The target was the outer-membrane lipoprotein LolB from Legionellaceae.

Target sequence: MNNLTKLAIIPVCLLTACAPPRPAAELPENKVMPVEQRKEKTETISSWEIRGAMAAKSKSKGWSATMNWVQNGPNTYQIRLMGPLGGGTVLIDKKGSTITFQDGPKKITSHNADELLAQQTGIKLPVNNLYYWVRGLPAPGSVAAEHRDQYNHLTQLKQSGYTINFAKYTSVKGTDLPSMIHLQGNGVMVKVVIQNWTV

Starting minibinder sequence: EFKERERRFPPGMEEERSEFIDLYLRFAEADHDYKAAKRSGRASAAELRRLKEERQRRYDKLTRRFPSEKLRAYLRGFFKGD

The predicted pose of the binder on its target:
Amino acid sequence: MNNLTKLAIIPVCLLTACAPPRPAAELPENKVMPVEQRKEKTETISSWEIRGAMAAKSKSKGWSATMNWVQNGPNTYQIRLMGPLGGGTVLIDKKGSTITFQDGPKKITSHNADELLAQQTGIKLPVNNLYYWVRGLPAPGSVAAEHRDQYNHLTQLKQSGYTINFAKYTSVKGTDLPSMIHLQGNGVMVKVVIQNWTV
Amino acid sequence: EFKERERRFPPGMEEERSEFIDLYLRFAEADHDYKAAKRSGRASAAELRRLKEERQRRYDKLTRRFPSEKLRAYLRGFFKGD
């Protein structure tokens, strides 16, 4: 009579493999966890390399490029941008308190990243907030709005006058991180398509 | 003109700049979707074909609207993983 029960000795972990199939282009883990647990798990990833494509525009200026972004903790990074029409490589490099913008032979150094990048690119962005936002985290400070999906992924954030939509997620060493981000506000629009995370 | 000013469009061409950025992003998103599916090893041949065809459709829309040999040369780099 209980032979069917004995045939059901299949481990419970096999039942989790029956979750609905996801689009092949997006492979997040989609693990349900409390918001604070997800934030803490994501915050353990404090260094990375991103490869992808980006575009940014403001009233008078616009950019489109492939992007390589290496981050080493919150205060050290290098972002390399390569435009579609062979305009050379733009390098944005922060080491300690010093930010360097380089475009061919032009090299400008500053201690104010937001101002330097706005002056050189015409795109106003709170660069220190990007460290948080790119991982699907709110930055420190006031948050005007947050929206989350059923897995507590951040899907929309309103902070510092920007609206950030986290359109897609992907799994990176068991942590779900954004792979498509649309940011707008304060006269700018930025879209990022992340082809690869290396953490 | 657009091909020489990819990083920055001249003043007075804001509609063209916005259109270019939108078409470029649509292409990049389709390229991402195809490559992600291919890397997963879990997509069917039919799904890979559908995603590759969508990338081609968006490439064609971009390059027909903004014809440029420099743009086409740049975009060929996205196809090297095929």

All structures and effects on binding were computed rather than measured, and may be mistaken.

## Round 1: Arg7His and Asp22Trp

The first variant combined Arg7His in helix 1 with Asp22Trp in helix 2. Arg7 had rested on target Trp63 and formed a salt bridge with target Asp103, while Asp22 only grazed target Lys57. The pair scored far below the starting design, which remained the current lead. No reliable binding pose emerged, and either the lost charge pairing or the bulky tryptophan could have been responsible.

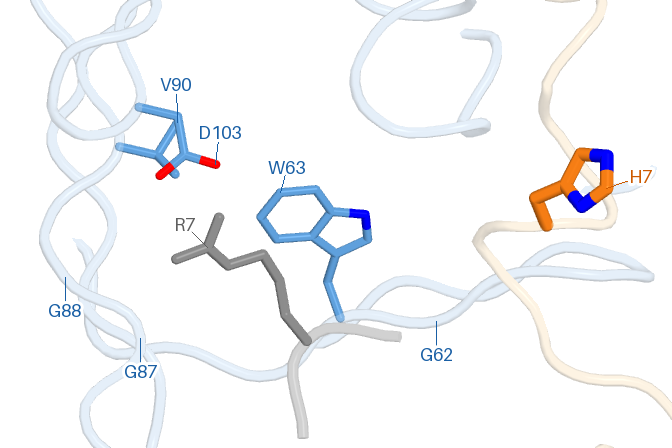
Arg7His overlaid on the earlier pose, with the old side chain gray, the new one orange and target residues, including Trp63 and Asp103, blue. These views use one predicted model apiece and draw its polar contacts as dashes; some don't hold up in repeat predictions, and the text doesn't count them.

## Round 2: Ala36Gln

Ala36Gln lengthened a helix 2 residue that scarcely reached target Ala25. The predicted effect was strongly positive, and the mutation was kept. Glutamine lay against target Glu26 and Leu27 and hydrogen-bonded to the target backbone at Glu26 and Tyr169. Its amide probably bridged a gap that a methyl group could not.

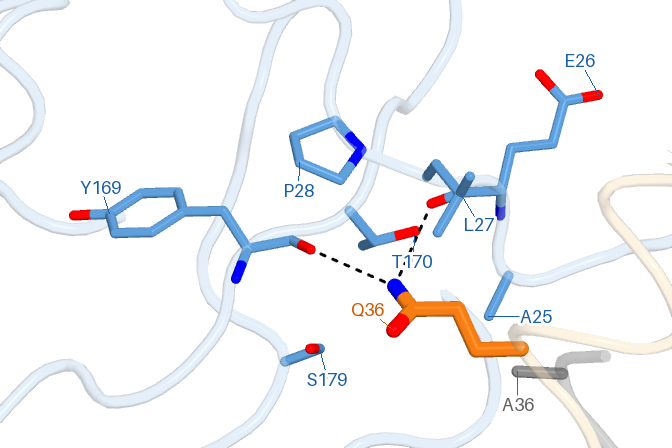
Ala36Gln with target Ala25, Glu26, Leu27 and Tyr169.

## Round 3: Tyr74His

In helix 4, Tyr74His replaced a ring that contacted target Thr66, Gly83 and Pro84 and hydrogen-bonded to target Thr66 and Met82. The variant was predicted to bind much more tightly and became the current lead. Histidine still touched Thr66 and Pro84, without those bonds. Binder Phe2 and Lys70 gained contacts with target Val90 and Leu85, respectively, while binder Tyr24 lost some of its own. Removing the protruding hydroxyl may have let the interface settle differently.

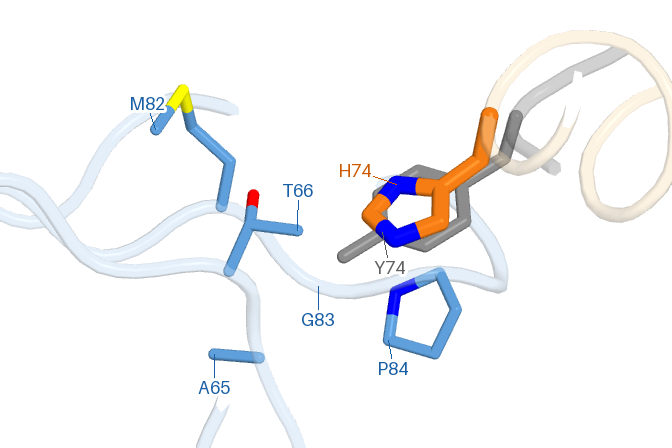
Tyr74His with target Thr66, Met82, Gly83 and Pro84.

## Round 4: Leu25Lys

Leu25Lys placed a charge in helix 2, where leucine had nestled against target Ala55 and Lys191. It was predicted to be severely damaging and was discarded. The binder could no longer be placed reliably, plausibly because a hydrophobic contact had given way to repulsion between lysines.

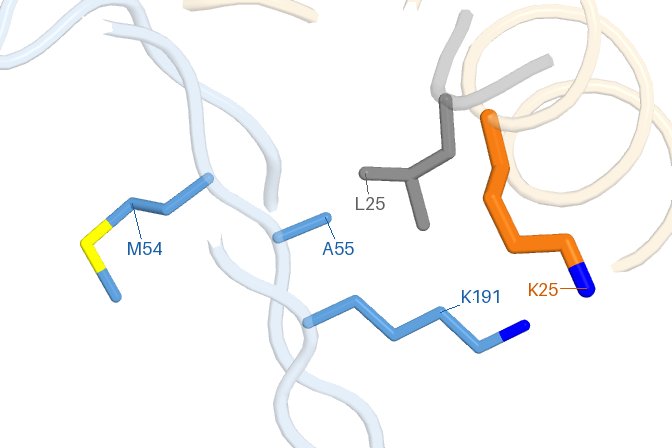
Leu25Lys overlaid on the earlier pose, with target Met54, Ala55 and Lys191.

## Round 5: Phe2Ser

Phe2Ser removed a helix 1 ring seated among target Trp63, Leu81, Val90, Phe101 and Thr121. This variant was inferior to the current lead by the score. Serine held no lasting contact, and was presumably too small and polar for this largely hydrophobic patch.

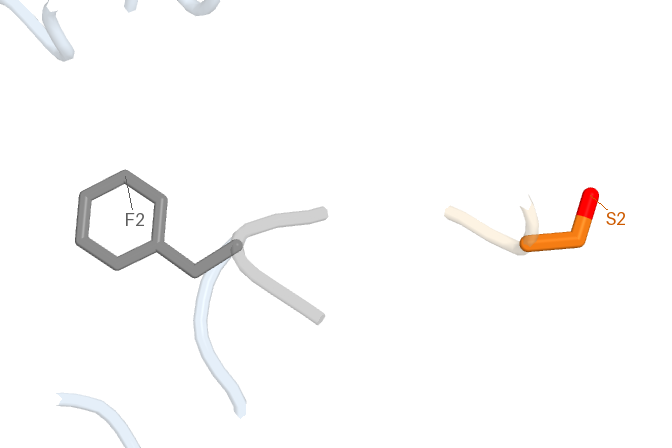
Phe2Ser, with the old binder overlaid on the new pose.

## Round 6: Asp22Lys

Asp22Lys reversed a helix 2 charge that, in the current lead, formed a salt bridge with target Lys57. Binding was predicted to be weaker, so aspartate stayed. The new lysine found no steady partner, and replacing an attractive pair with like charges probably explained the decline.

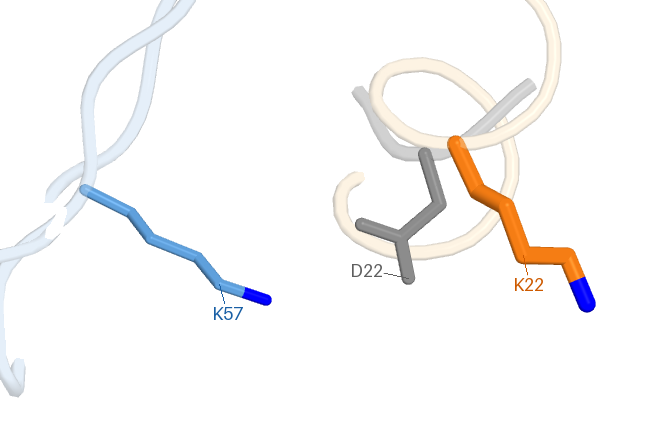
Asp22Lys with target Lys57.

## Round 7: Phe20Ile and Leu25Gln

Phe20Ile and Leu25Gln both altered helix 2, where Phe20 had covered target Pro84 and Leu85, and Leu25 had met target Ala55 and Lys191. Their predicted effect was strongly negative, and neither was kept. No dependable pose was obtained. As in round 4, polarity at position 25 was a plausible cause, although the loss of the ring could have contributed.

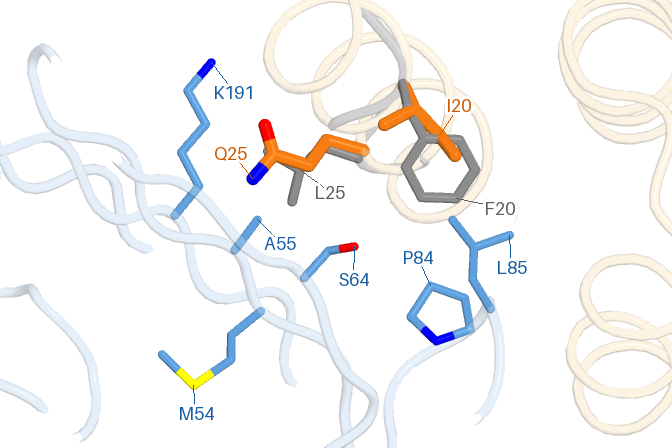
Phe20Ile and Leu25Gln overlaid on the earlier pose, with target Ala55, Pro84, Leu85 and Lys191.

## Round 8: Glu1Met and Arg5Phe

Glu1Met and Arg5Phe made the binder's amino terminus more hydrophobic. Glu1 had only brushed the target, whereas Arg5 touched target Gly87 and Val90 and paired with target Asp103. Together they were predicted to be advantageous, and both were carried forward.

Met1 settled among target Trp63, Ala65, Leu81, Met82, Gly83 and Val90, its backbone hydrogen-bonding to target Gly87 and Asp103. Phe5 lay on target Trp63, Ser64, Pro84 and Leu85, and binder Glu6 gained a salt bridge with target Lys61. Burial of nonpolar surface probably outweighed the lost Arg5 bridge, but neither mutation could be credited alone.

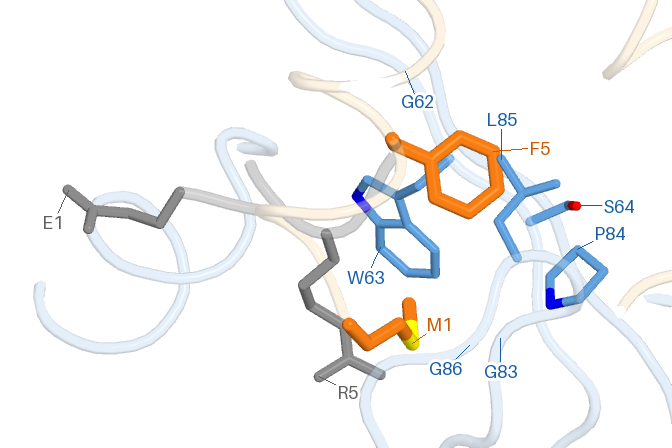
Glu1Met and Arg5Phe with target Trp63, Ser64, Pro84 and Leu85, the old binder overlaid on the new pose.

## Round 9: Glu29Asp

Glu29Asp shortened a helix 2 side chain lying against target Met180. It scored about level with the current lead and was not adopted. Aspartate kept that contact and added a salt bridge to target Lys191, so the contacts alone did not explain the lack of gain.

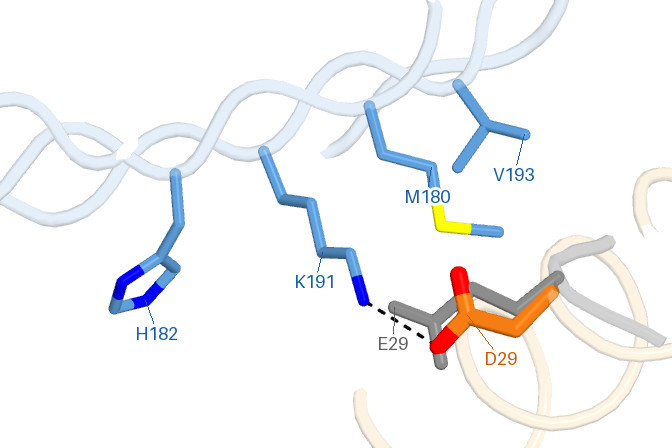
Glu29Asp with target Met180 and Lys191.

## Round 10: Phe9Gly

Phe9Gly removed a loop side chain that merely skimmed target Leu85. The variant scored below the current lead. Glycine made no stable contact, and binder Met1, Glu4 and Phe5 lost their respective contacts with target Trp63, Gly86 and Ser64. A more flexible loop may have positioned helix 1 less well.

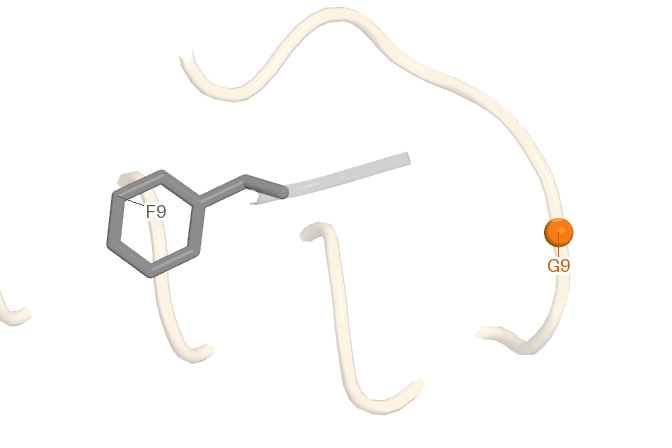
Phe9Gly, with the old binder overlaid on the new pose.

## Round 11: Phe5Met and Arg17Lys

Phe5Met was paired with Arg17Lys. Phe5 had contacted target Trp63, Ser64, Pro84 and Leu85, while Arg17, in helix 2, ran along target Lys61 and Gly62 and hydrogen-bonded to the backbone of target Ser60. The pair was predicted to be tolerated, leaving the current lead unchanged. Methionine retained the Trp63 and Leu85 contacts, and lysine touched its target loop only lightly. Conserving each side chain's general character apparently sufficed.

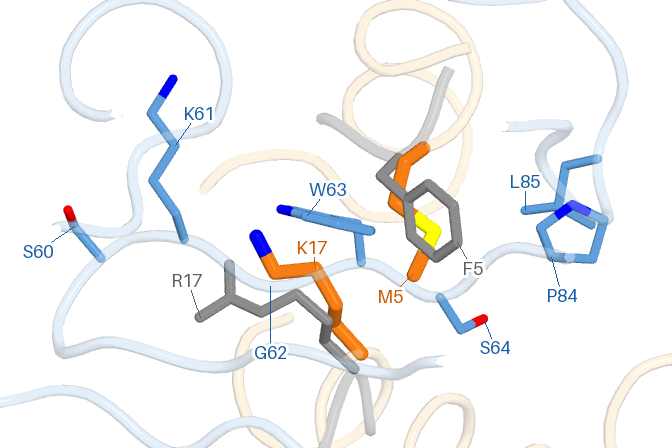
Phe5Met and Arg17Lys with target Ser60, Lys61, Trp63 and Leu85.

## Round 12: Arg17Asp

Arg17Asp put a short acid where arginine had reached target Ser60, Lys61 and Gly62. The predicted effect was negative, and arginine was retained. Aspartate hardly met the loop, and the pose shifted, with binder Met13 taking over from Met1 on target Trp63 and Leu81. Lost reach or reversed charge might have caused this.

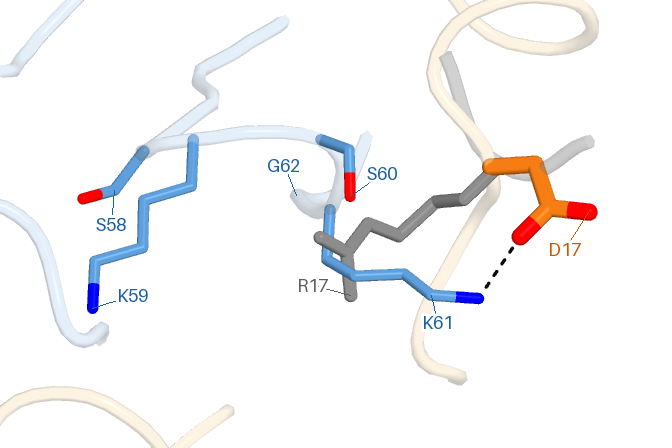
Arg17Asp with target Ser60, Lys61 and Gly62.

## Round 13: Arg8Tyr and Phe20Leu

Arg8Tyr in helix 1 and Phe20Leu in helix 2 changed residues that both touched target Leu85, with Phe20 also on target Pro84. The variant was neither superior nor inferior by the score and was set aside. Tyrosine maintained the Leu85 contact, while leucine made only glancing ones. Unless the mutations offset each other, the Phe20 ring was dispensable, pointing toward Leu25Gln as the main liability in round 7.

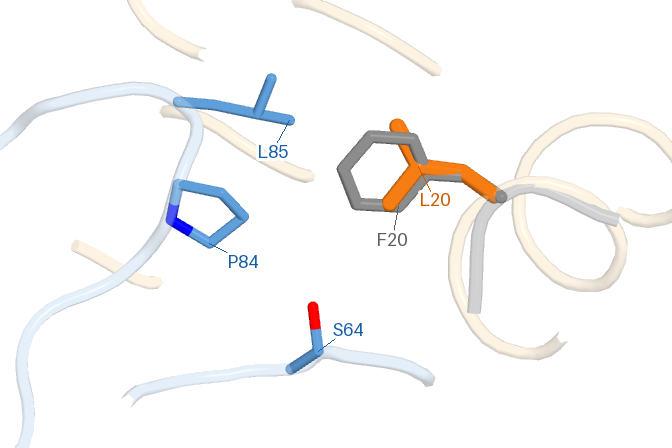
Phe20Leu with target Ser64, Pro84 and Leu85.

## Round 14: Asp33Trp

Asp33Trp replaced the helix 2 salt-bridge partner of target Lys168. Its predicted effect was neutral, and it was not kept. Tryptophan leaned on target Lys168 and Met180, and binder His32 gained a hydrogen bond to target Gln195, perhaps compensating for the lost bridge.

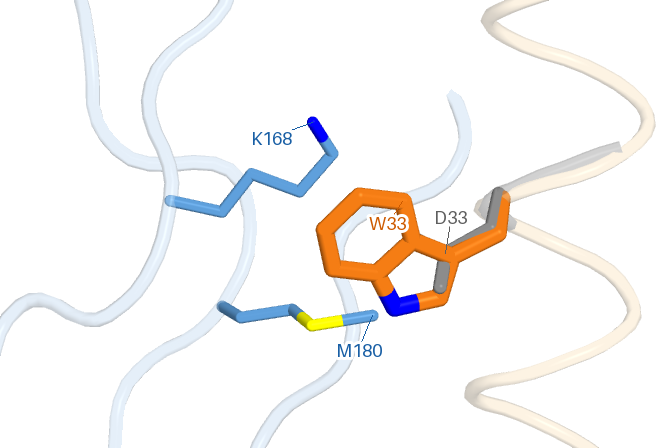
Asp33Trp with target Lys168 and Met180.

## Round 15: His74Phe

His74Phe exchanged a ring that sat on target Thr66, Gly83 and Pro84 and hydrogen-bonded to the Gly83 backbone. The variant was predicted to bind about as tightly, so histidine stayed. Phenylalanine covered the same residues plus target Met82, without the bond. This suggested that round 3 owed more to removing the hydroxyl than to histidine's polarity.

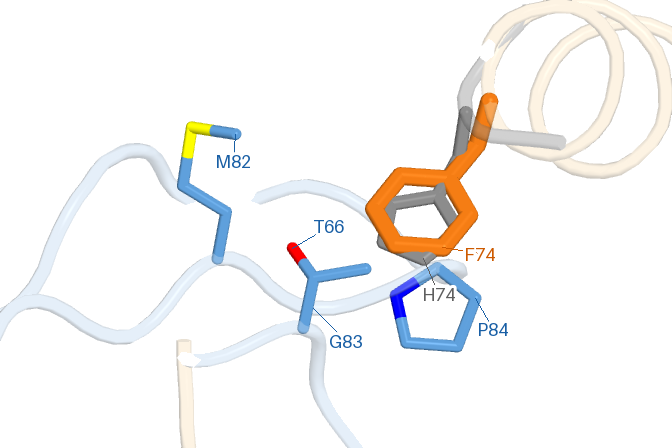
His74Phe with target Thr66, Met82, Gly83 and Pro84.

## Round 16: Arg17Leu

Arg17Leu removed the charge from the side chain spanning target Ser60, Lys61 and Gly62. It was predicted to be tolerated but did not displace the current lead. Leucine still lay against Lys61 and Gly62, implying that neither the positive charge nor the Ser60 hydrogen bond was essential.

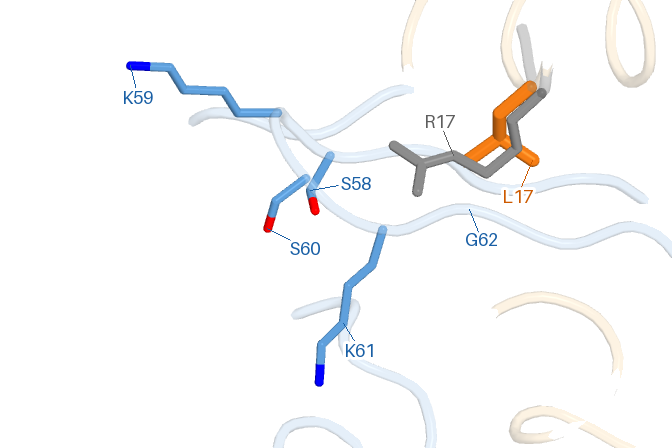
Arg17Leu with target Ser60, Lys61 and Gly62.

## Round 17: Lys35Gln

Lys35Gln altered a helix 2 residue resting on target Gln195. It scored on a par with the current lead, which was retained. Glutamine only just reached Gln195, so that contact probably contributed little.

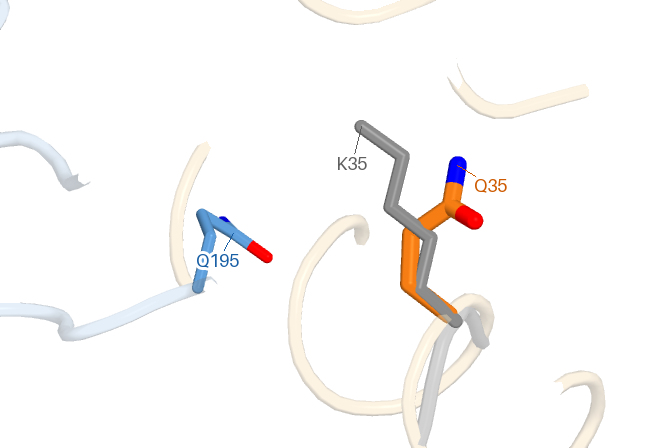
Lys35Gln with target Gln195.

## Round 18: Arg17Ser

Arg17Ser substituted a small, neutral residue for the arginine along target Ser60, Lys61 and Gly62. The mutation was predicted to be damaging and was dropped. Serine merely grazed Ser60, and in a shifted pose binder Met1 left target Trp63, Ala65 and Leu81. Since lysine and leucine had been tolerated and aspartate had not, side-chain size seemed to matter more than charge.

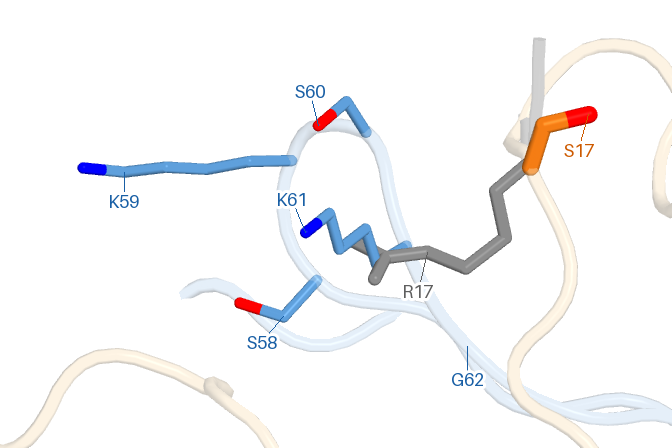
Arg17Ser with target Ser60, Lys61 and Gly62.

## The final design

The best design was that of round 8, which carried Glu1Met, Arg5Phe, Ala36Gln and Tyr74His. It scored far above the start, with a confidently predicted interface.

Final sequence: MFKEFERRFPPGMEEERSEFIDLYLRFAEADHDYKQAKRSGRASAAELRRLKEERQRRYDKLTRRFPSEKLRAHLRGFFKGD

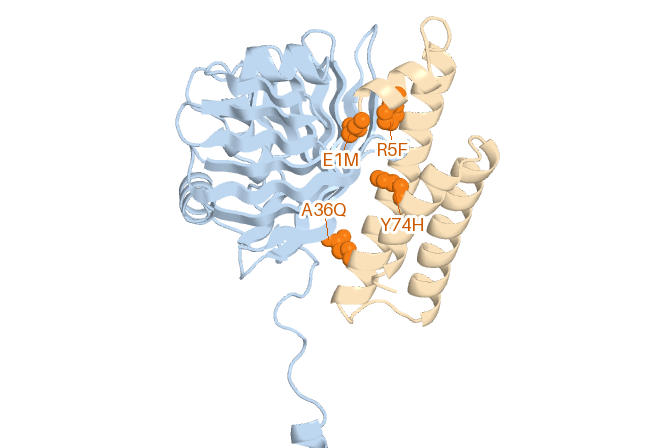
The final complex, with the target pale blue, the binder pale orange and the mutated side chains as orange spheres.

The predictions favored hydrophobic side chains at binder positions 1, 2 and 5, around target Trp63, although positions 1 and 5 were never varied alone. Along helix 2 they favored a sizeable side chain with an aliphatic portion at 17, an acid at 22 facing target Lys57, leucine at 25, and glutamine at 36 to reach the target backbone. At 74, histidine or phenylalanine was preferred to tyrosine. Positions 29, 33 and 35 accepted the substitutions tried without benefit. The changes to avoid, by these predictions, were serine at 2, glycine at 9, short polar residues at 17, lysine at 22, the Arg7His and Asp22Trp combination, and a charged or probably any polar residue at 25.